# A Strand-Rich Minibinder on the Tryptophan Face of a Cellulose-Binding Domain

## The tryptophan and its surroundings

The most distinctive residue of this site is an exposed tryptophan on a strand, with small serines and glycines around it and a second tryptophan on a nearby loop. The target is a cellulose binding domain-containing protein from Micromonospora, and the sequence shown may be one domain of it. Such domains commonly use exposed aromatic residues to hold cellulose.

Target sequence: MTVRTTGGGEPPTGGCRVTYAANSWSTGFTGSIAVANTGASAWPNWTLTFRFTGNQQVTQGWSAKFSQSGQQVTVTNESWNGTVAVKGSVSVGFNATYSGTNAAPVGFAVNGTPCTVN

The binder is an 88-residue minibinder.

Starting design: SFADGIEEFKGEIEKKLSDNQFVVRLTVIVDGEEYTFSLLVQRDGKKLNLIFALLQGHADISMKETYVIGQEILDKYHDEILEVIENN

Predicted complex (target, then binder):
């Protein structure tokens, strides 16, 4: 899996990079999100936001606190994983329901800064 | 294998999702370095099956590699992890 790229891509300064994976069955799925700090400073705490494009509803989350309003999901650190060094990362998981197509979320951002997506 | 190098192991329930689905947080020491995994496991009787594995930090370890390592840890420490689940 070679995404980086000689030609295309400088990562955004002050940024983040997200890797998303999901394991789906007919009415539900488990998702995982790895978030890398590609910025210039450590995070003392973090808020990850993203938006589903369908009817996905988070039912449970772990390694973070999950809340959802409509399609918009907000994910905040626990007490034990809030500090993320430069070049460090955190990973979180969740269960959700859906019907129809289960497209990957869009609009990943950490602490208000849009993330690149692998 | 990664699991063969584990010097210390501690497991705890991170979250009970249902009667048969759990997230266990595993803290291991390998070469003096701490690794914190969260394993999503499905219990079928006395058997635990790995669904997903998360690793905090260690950005050089991919999600695919994290799953493989998570399976190694679950295989090696199966009974210990099951005991943590049963005594929650």
């Amino acid at each position: 899996m070679t995404v980086r790229t000689t030609g295309g891509g400088e990562p955004p300064t002050g940024g983040c990079r997200v890797t998303y994976a999901a394991n789906s069955w007919s009415t539900g799925f488990t998702g995982s999100i790895a978030v890398a700090n590609t910025g210039a400073s450590a995070w003392p705490n973090w808020t990850l936001t993203f938006r589903f494009t369908g009817n996905q509803q988070v039912t449970q989350g772990w390694s973070a606190k999950f809340s959802q309003s409509g399609q918009q999901v907000t994910v905040t650190n626990e007490s034990w994983n809030g500090t993320v060094a430069v070049k460090g990362s955190v990973s979180v998981g969740f269960n959700a329901t859906y019907s129809g197509t289960n497209a990957a979320p869009v609009g990943f951002a950490v602490n208000g800064t849009p993330c690149t997506v692998n | 294998s990664f699991a063969d190098g584990i010097e210390e192991f501690k497991g705890e329930i991170e979250k009970k999702l249902s009667d048969n689905q759990f997230v266990v947080r595993l803290t291991v020491i390998v070469d003096g370095e701490e690794y914190t995994f969260s394993l999503l496991v499905q219990r079928d009787g006395k058997k635990l099956n790995l669904i997903f594995a998360l690793l905090q930090g260690h950005a050089d370890i991919s999600m695919k590699e994290t799953y493989v390592i998570g399976q190694e840890i679950l295989d090696k420490y199966h009974d210990e992890i099951l005991e943590v689940i049963e005594n929650n």

The central tryptophan is the target's W62, and the loop tryptophan is W80. In the starting model, binder residues L17, V23 and L40 packed against W62, while R25 and Q56 lay against W80. Polar contacts ran along the target's S63, S89 and S91. Whether each substitution strengthened, weakened or preserved binding was judged by computation, and the structures are models too; nothing here was measured.

## The helix and the first three strands

Trial 1 was M63F. M63, on the binder's helix, packed on the target's T19, S32, I33 and A34. M63F was predicted to make binding no different, so the template stayed as it was. F63 kept all four contacts and added A21. One large hydrophobic side chain probably stood in for another on this mostly nonpolar patch.

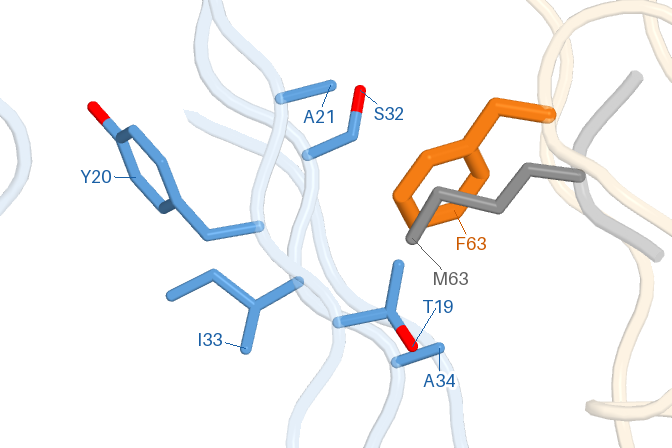
Close-up of M63F, with the old side chain gray, the new one orange and target residues T19, Y20, A21, S32, I33 and A34 blue. Here and below, any dashes link polar atoms that lie close in one sampled model; the text follows the consensus of the predictions, so the two can differ.

Trial 2 was E14D, on the binder's first strand. The E14 side chain packed on the target's S63 and hydrogen-bonded to both its side chain and its backbone. The likely effect of E14D, by prediction, was that binding got much weaker, and E14 was retained. D14 lost both hydrogen bonds and made only marginal contact with W62, S63 and W80. Aspartate keeps the charge but is shorter, so reach was probably the problem.

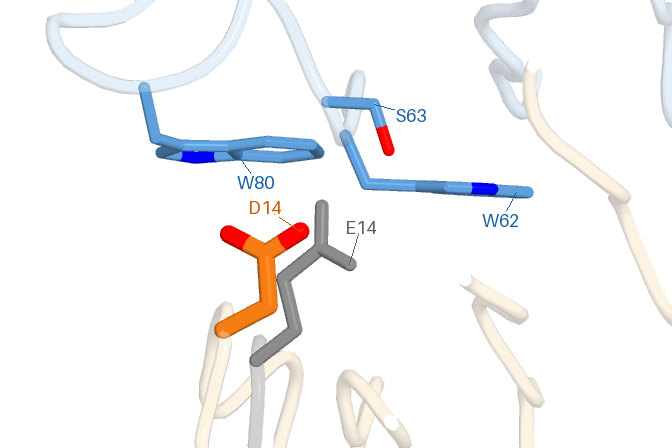
Close-up of E14D with target residues W62, S63 and W80.

Trial 3 was V23A. V23, on the second strand, packed on the target's W62. Variant V23A, scored against the target: a predicted loss in affinity. The template kept its valine. A23 still touched W62, but alanine is smaller and probably covered less of the ring's hydrophobic surface.

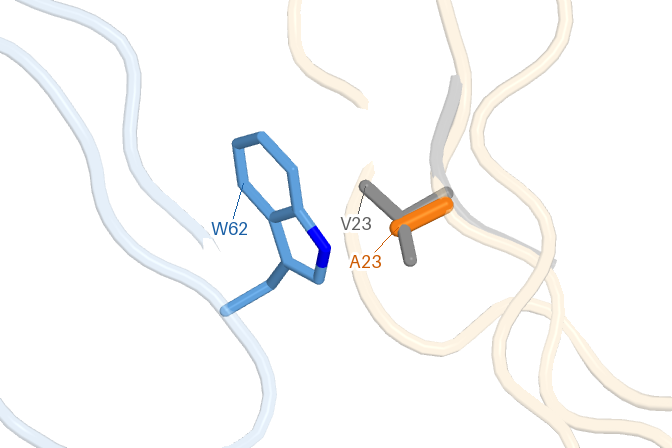
Close-up of V23A with target residue W62.

Trial 4 was S38T. S38, on the third strand, hydrogen-bonded to the target's S63. Against the target, the S38T variant was predicted to perform far worse than the template, which went forward unchanged. T38 lost that hydrogen bond and only grazed W62 and S63. Threonine keeps the hydroxyl but is bulkier, which may not suit this tight spot.

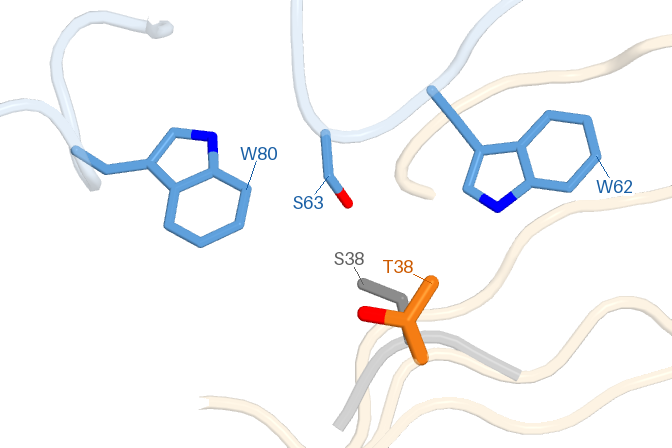
Close-up of S38T with target residues W62, S63 and W80.

Trial 5 was E14M, at the position where E14 made its paired hydrogen bonds to the target's S63. Affinity of the binder for the target following E14M, with the template as reference, was predicted to decrease sharply, and glutamate stayed. M14 packed on W80 instead, and both R25's packing on W80 and S38's hydrogen bond to S63 disappeared. Methionine has the length but not the polarity to replace glutamate's bonds, a likely reason for the loss.

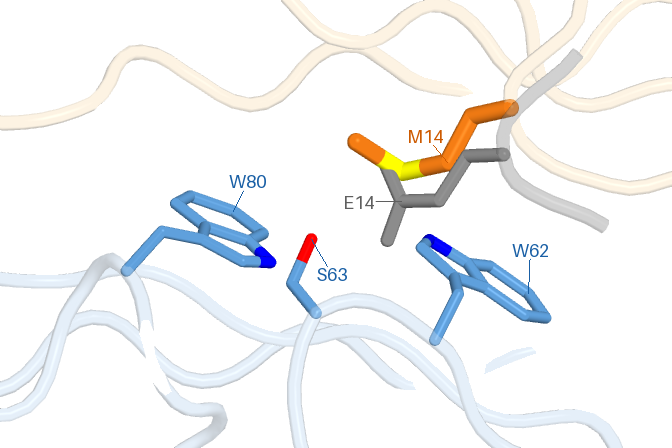
Close-up of E14M with target residues W62, S63 and W80.

## The fourth strand and the loop that follows

Trial 6 was L54M. L54, on the fourth strand, packed on the target's S91 and V92. L54M was predicted to make binding weaker, so leucine remained in the template. M54 kept both contacts and added W62, while S38 lost its hydrogen bond to S63. The contacts at position 54 itself do not explain the result.

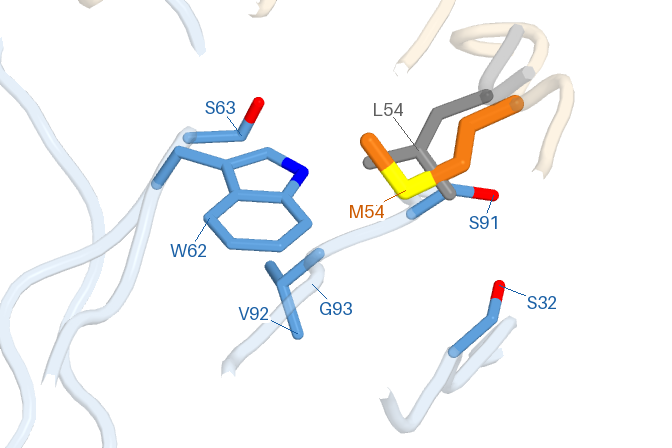
Close-up of L54M with target residues S32, W62, S63, S91, V92 and G93.

Trial 7 was Q56N, in the loop after that strand. Q56 packed on the target's W80 and S91, and its side chain hydrogen-bonded to the backbone of S91. The likely effect of Q56N was that binding got much weaker, according to the prediction, and Q56 was kept. N56 retained the hydrogen bond and the W80 contact but packed on V90 rather than S91. The shorter side chain may fill the site less well.

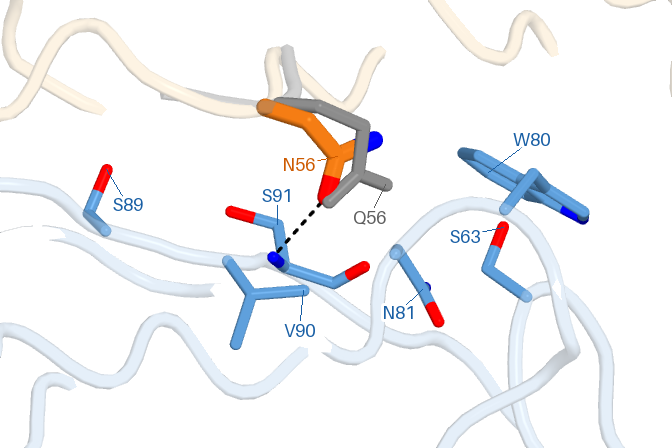
Close-up of Q56N with target residues S63, W80, N81, S89, V90 and S91.

Trial 8 was L54R, back at the leucine packed on the target's S91 and V92. Variant L54R, scored against the target: a large predicted loss in affinity. The substitution was not carried forward. The model could not place R54 with confidence, so no new contacts can be described. A long, charged side chain is probably a poor replacement for a buried hydrophobic one.

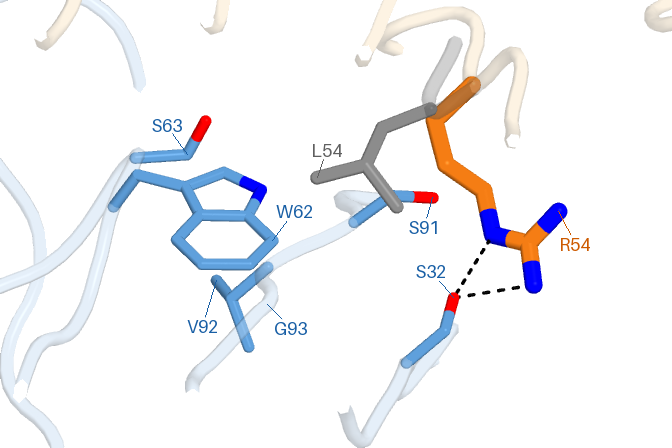
Close-up of L54R with target residues S32, W62, S63, S91, V92 and G93.

Trial 9 was G57S. G57, in the same loop, paired with the target's S89 through backbone hydrogen bonds. Against the target, the G57S variant was predicted to perform on par with the template, and glycine stayed. S57 kept the backbone bonds, but its own side chain added none. That probably left the local interaction much as before.

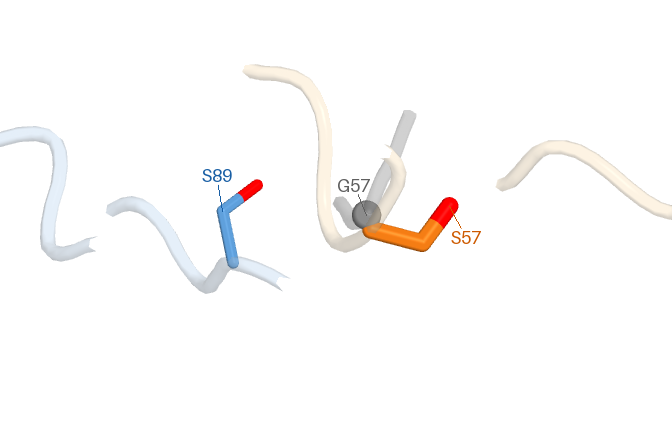
Close-up of G57S with target residue S89.

## The third strand and the chain end

Trial 10 was L40V. L40, on the third strand, packed on the target's W62. Affinity of the binder for the target following L40V, with the template as reference, was predicted to be maintained, and leucine was kept. V40 still packed on W62, so a slightly smaller hydrophobic side chain was apparently enough.

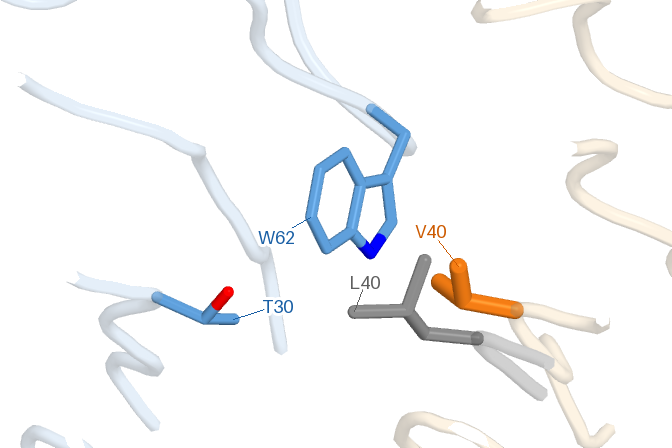
Close-up of L40V with target residues T30 and W62.

Trial 11 was L40F, at the same leucine against the target's W62. L40F was predicted to make binding stronger, and it was carried forward into the template. F40 kept W62 and also reached T30, while the hydrogen bond between the binder's Q21 and the target's N95 was lost. The larger aromatic side chain probably offered more surface to the tryptophan.

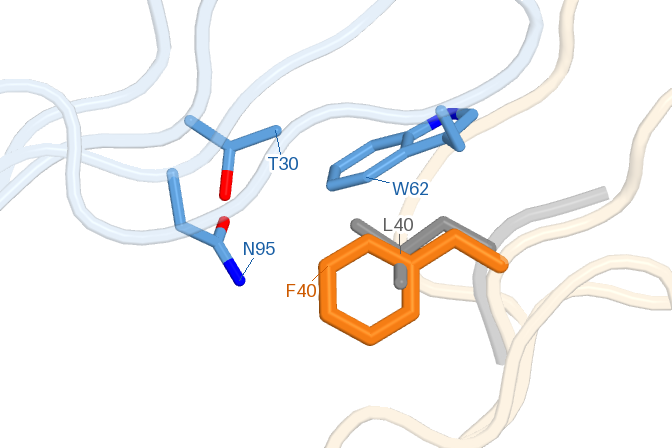
Close-up of L40F with target residues T30, W62 and N95.

Trial 12 was N88Q, at the binder's last residue, where N88 had no steady contact with the target. The likely effect of N88Q was that binding got neither stronger nor weaker, as predicted, and N88 was retained. Q88 made no steady contact either, which fits a position that sits apart from the interface.

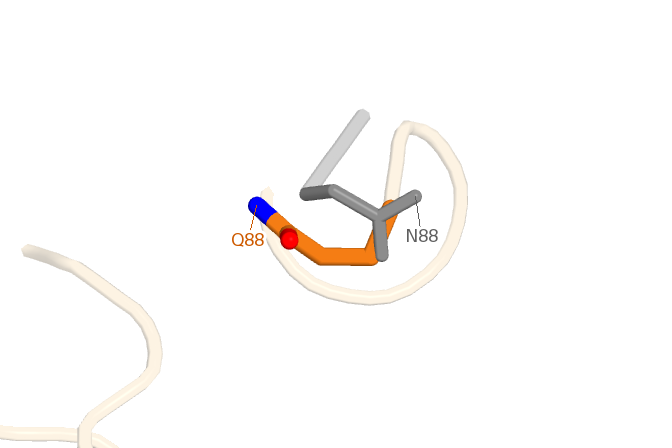
Close-up of N88Q, where no target residue is close enough to be drawn.

## The first-strand glutamate and the loop glycine

Trial 13 was E14Q. In the template, E14 still packed on the target's S63 and hydrogen-bonded to its side chain and backbone. Variant E14Q, scored against the target: a predicted loss in affinity. Glutamate stayed. Q14 kept the bond to the S63 side chain but lost the one to its backbone, and S38's bond to S63 went too. Glutamine matches glutamate in length but lacks its charge, which probably weakened the polar contact.

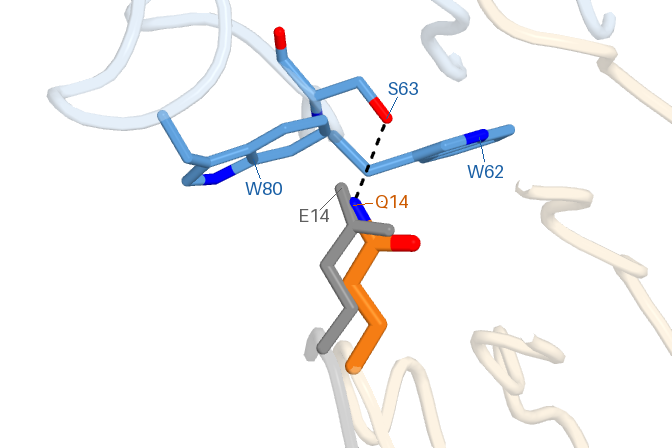
Close-up of E14Q with target residues W62, S63 and W80.

Trial 14 was G57D. G57 was bonded to the target's S89 through backbone only. Against the target, the G57D variant was predicted to perform better than the template, and it was carried forward alongside F40. D57 kept the backbone bonds, and its side chain added a hydrogen bond to the backbone of S89. That extra polar contact, absent with glycine and serine, is the likely reason.

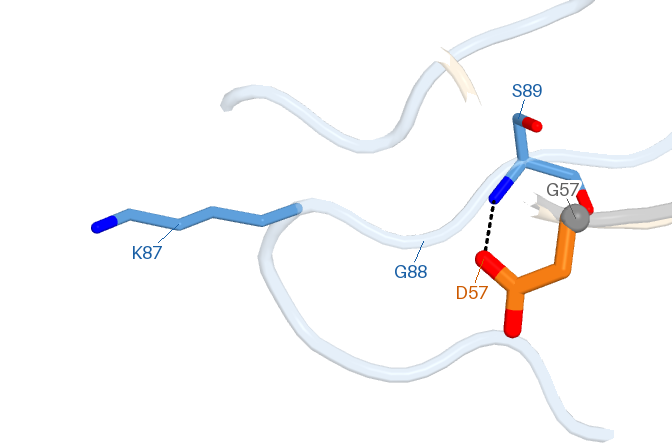
Close-up of G57D with target residues K87, G88 and S89.

## The fourth strand beside the serines

Trial 15 was F52Q. F52, on the fourth strand, packed on the target's N23, T30 and S32. Affinity of the binder for the target following F52Q, with the template as reference, was predicted to increase, and Q52 joined F40 and D57 in the template. Q52 packed on T30 and W62 and hydrogen-bonded to S32, W62 and the backbone of G31. A polar side chain probably suits this polar stretch better than a phenyl ring.

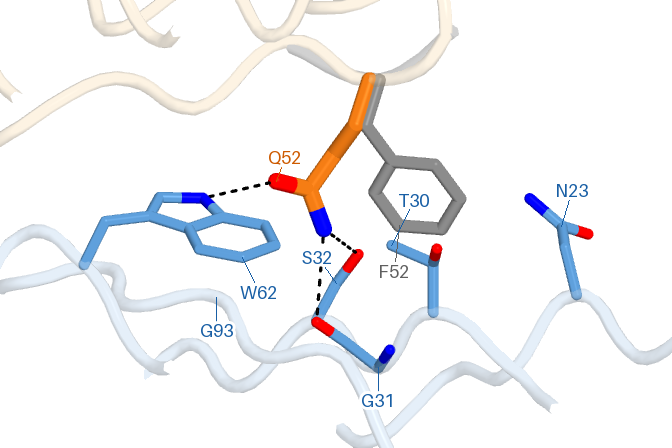
Close-up of F52Q with target residues N23, T30, G31, S32, W62 and G93.

Trial 16 was Q52S, which tested the new glutamine and its hydrogen bonds to the target's G31, S32 and W62. Q52S was predicted to make binding no different, and glutamine stayed. S52 lost those bonds and had only slight contact with T30, S32 and W62. The bonds may therefore matter less than having a polar residue in place of the phenylalanine.

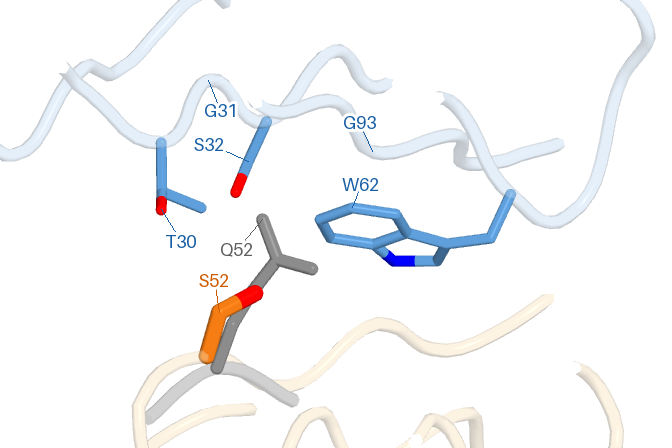
Close-up of Q52S with target residues T30, G31, S32, W62 and G93.

## The loop's far end and the strands around W62

Trial 17 was A59Y. A59, in the loop, had only faint contact with the target's K87 and S89. The likely effect of A59Y was, by prediction, that binding got neither stronger nor weaker, and alanine was retained. Y59 packed on R17, A34, A36 and S89 and hydrogen-bonded to T19 and N118. The contacts do not explain why so many additions brought no predicted gain.

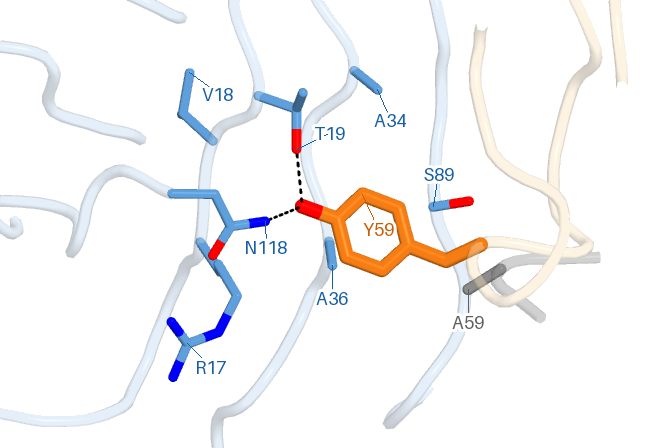
Close-up of A59Y with target residues R17, V18, T19, A34, A36, S89 and N118.

Trial 18 was K15L. The side chain of K15, on the first strand, hydrogen-bonded to the backbone of the target's G61. Variant K15L, scored against the target: no predicted change in affinity. Lysine remained. L15 gave up that bond and packed on W62, so a hydrophobic contact may have offset the lost polar one.

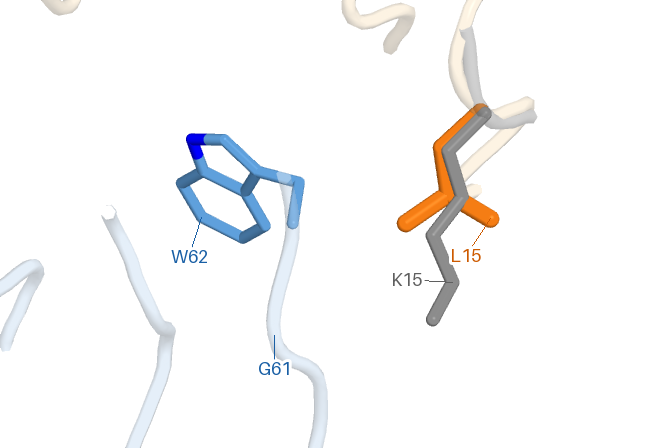
Close-up of K15L with target residues G61 and W62.

Trial 19 was F40L, which returned position 40 to its starting residue in the current template. F40 packed on the target's T30 and W62. Against the target, the F40L variant was predicted to perform on par with the template, so F40 stayed. L40 kept W62 but lost T30, and Q21 regained its hydrogen bond to N95. With D57 and Q52 present, the phenylalanine's earlier advantage was no longer evident.

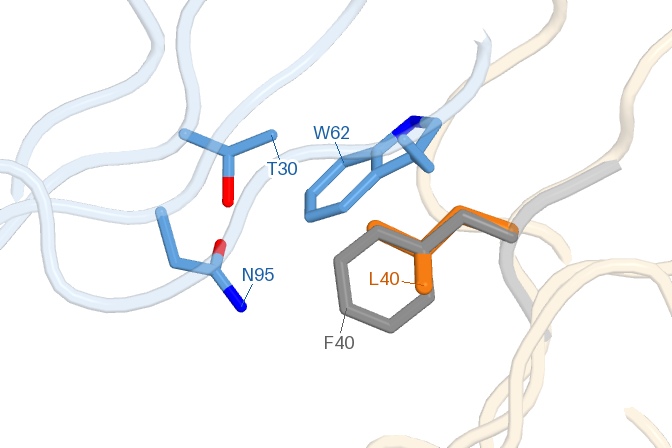
Close-up of F40L with target residues T30, W62 and N95.

## The finished interface

The best design overall was the template carrying L40F, G57D and F52Q. It was predicted to bind much more strongly than the starting design.

Final design: SFADGIEEFKGEIEKKLSDNQFVVRLTVIVDGEEYTFSLFVQRDGKKLNLIQALLQDHADISMKETYVIGQEILDKYHDEILEVIENN

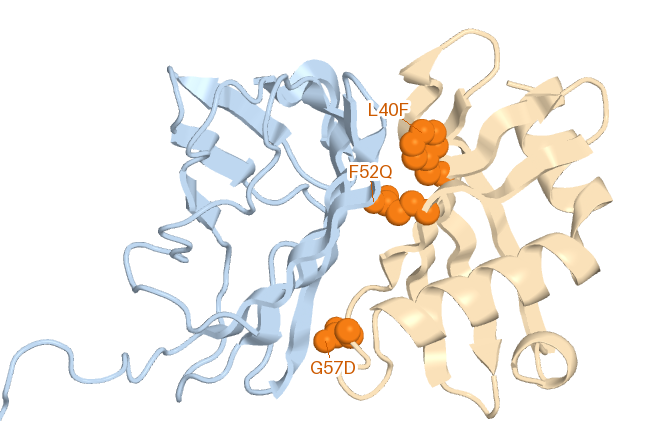
The whole final complex, with the target pale blue, the binder pale orange and the side chains that differ from the start shown as orange spheres.

## What this target wants from a binder

The predictions favor a hydrophobic cover over the target's W62. Position 23 should keep valine rather than shrink to alanine. Position 40 needs a hydrophobic side chain, but the case for phenylalanine is mixed: it helped in the starting background and made no difference once D57 and Q52 were in place.

Beside W62, the target's S63 calls for polar residues of exact size. Position 14 favors glutamate, with both its length and its charge; aspartate, methionine and glutamine were all predicted to be worse. Position 38 favors serine over threonine.

Along the target's S89 to V92, the predictions favor aspartate at 57, glutamine at 56 and leucine at 54. Asparagine at 56 and arginine at 54 are the substitutions to avoid most firmly, and methionine at 54 also lost ground. At position 52, glutamine and serine were equivalent, so a polar side chain seems to matter more than any particular hydrogen bond.

Positions 15, 59, 63 and 88 tolerated the single substitution tried at each. A59Y carries a broader caution: adding contacts does not by itself improve the predicted binding.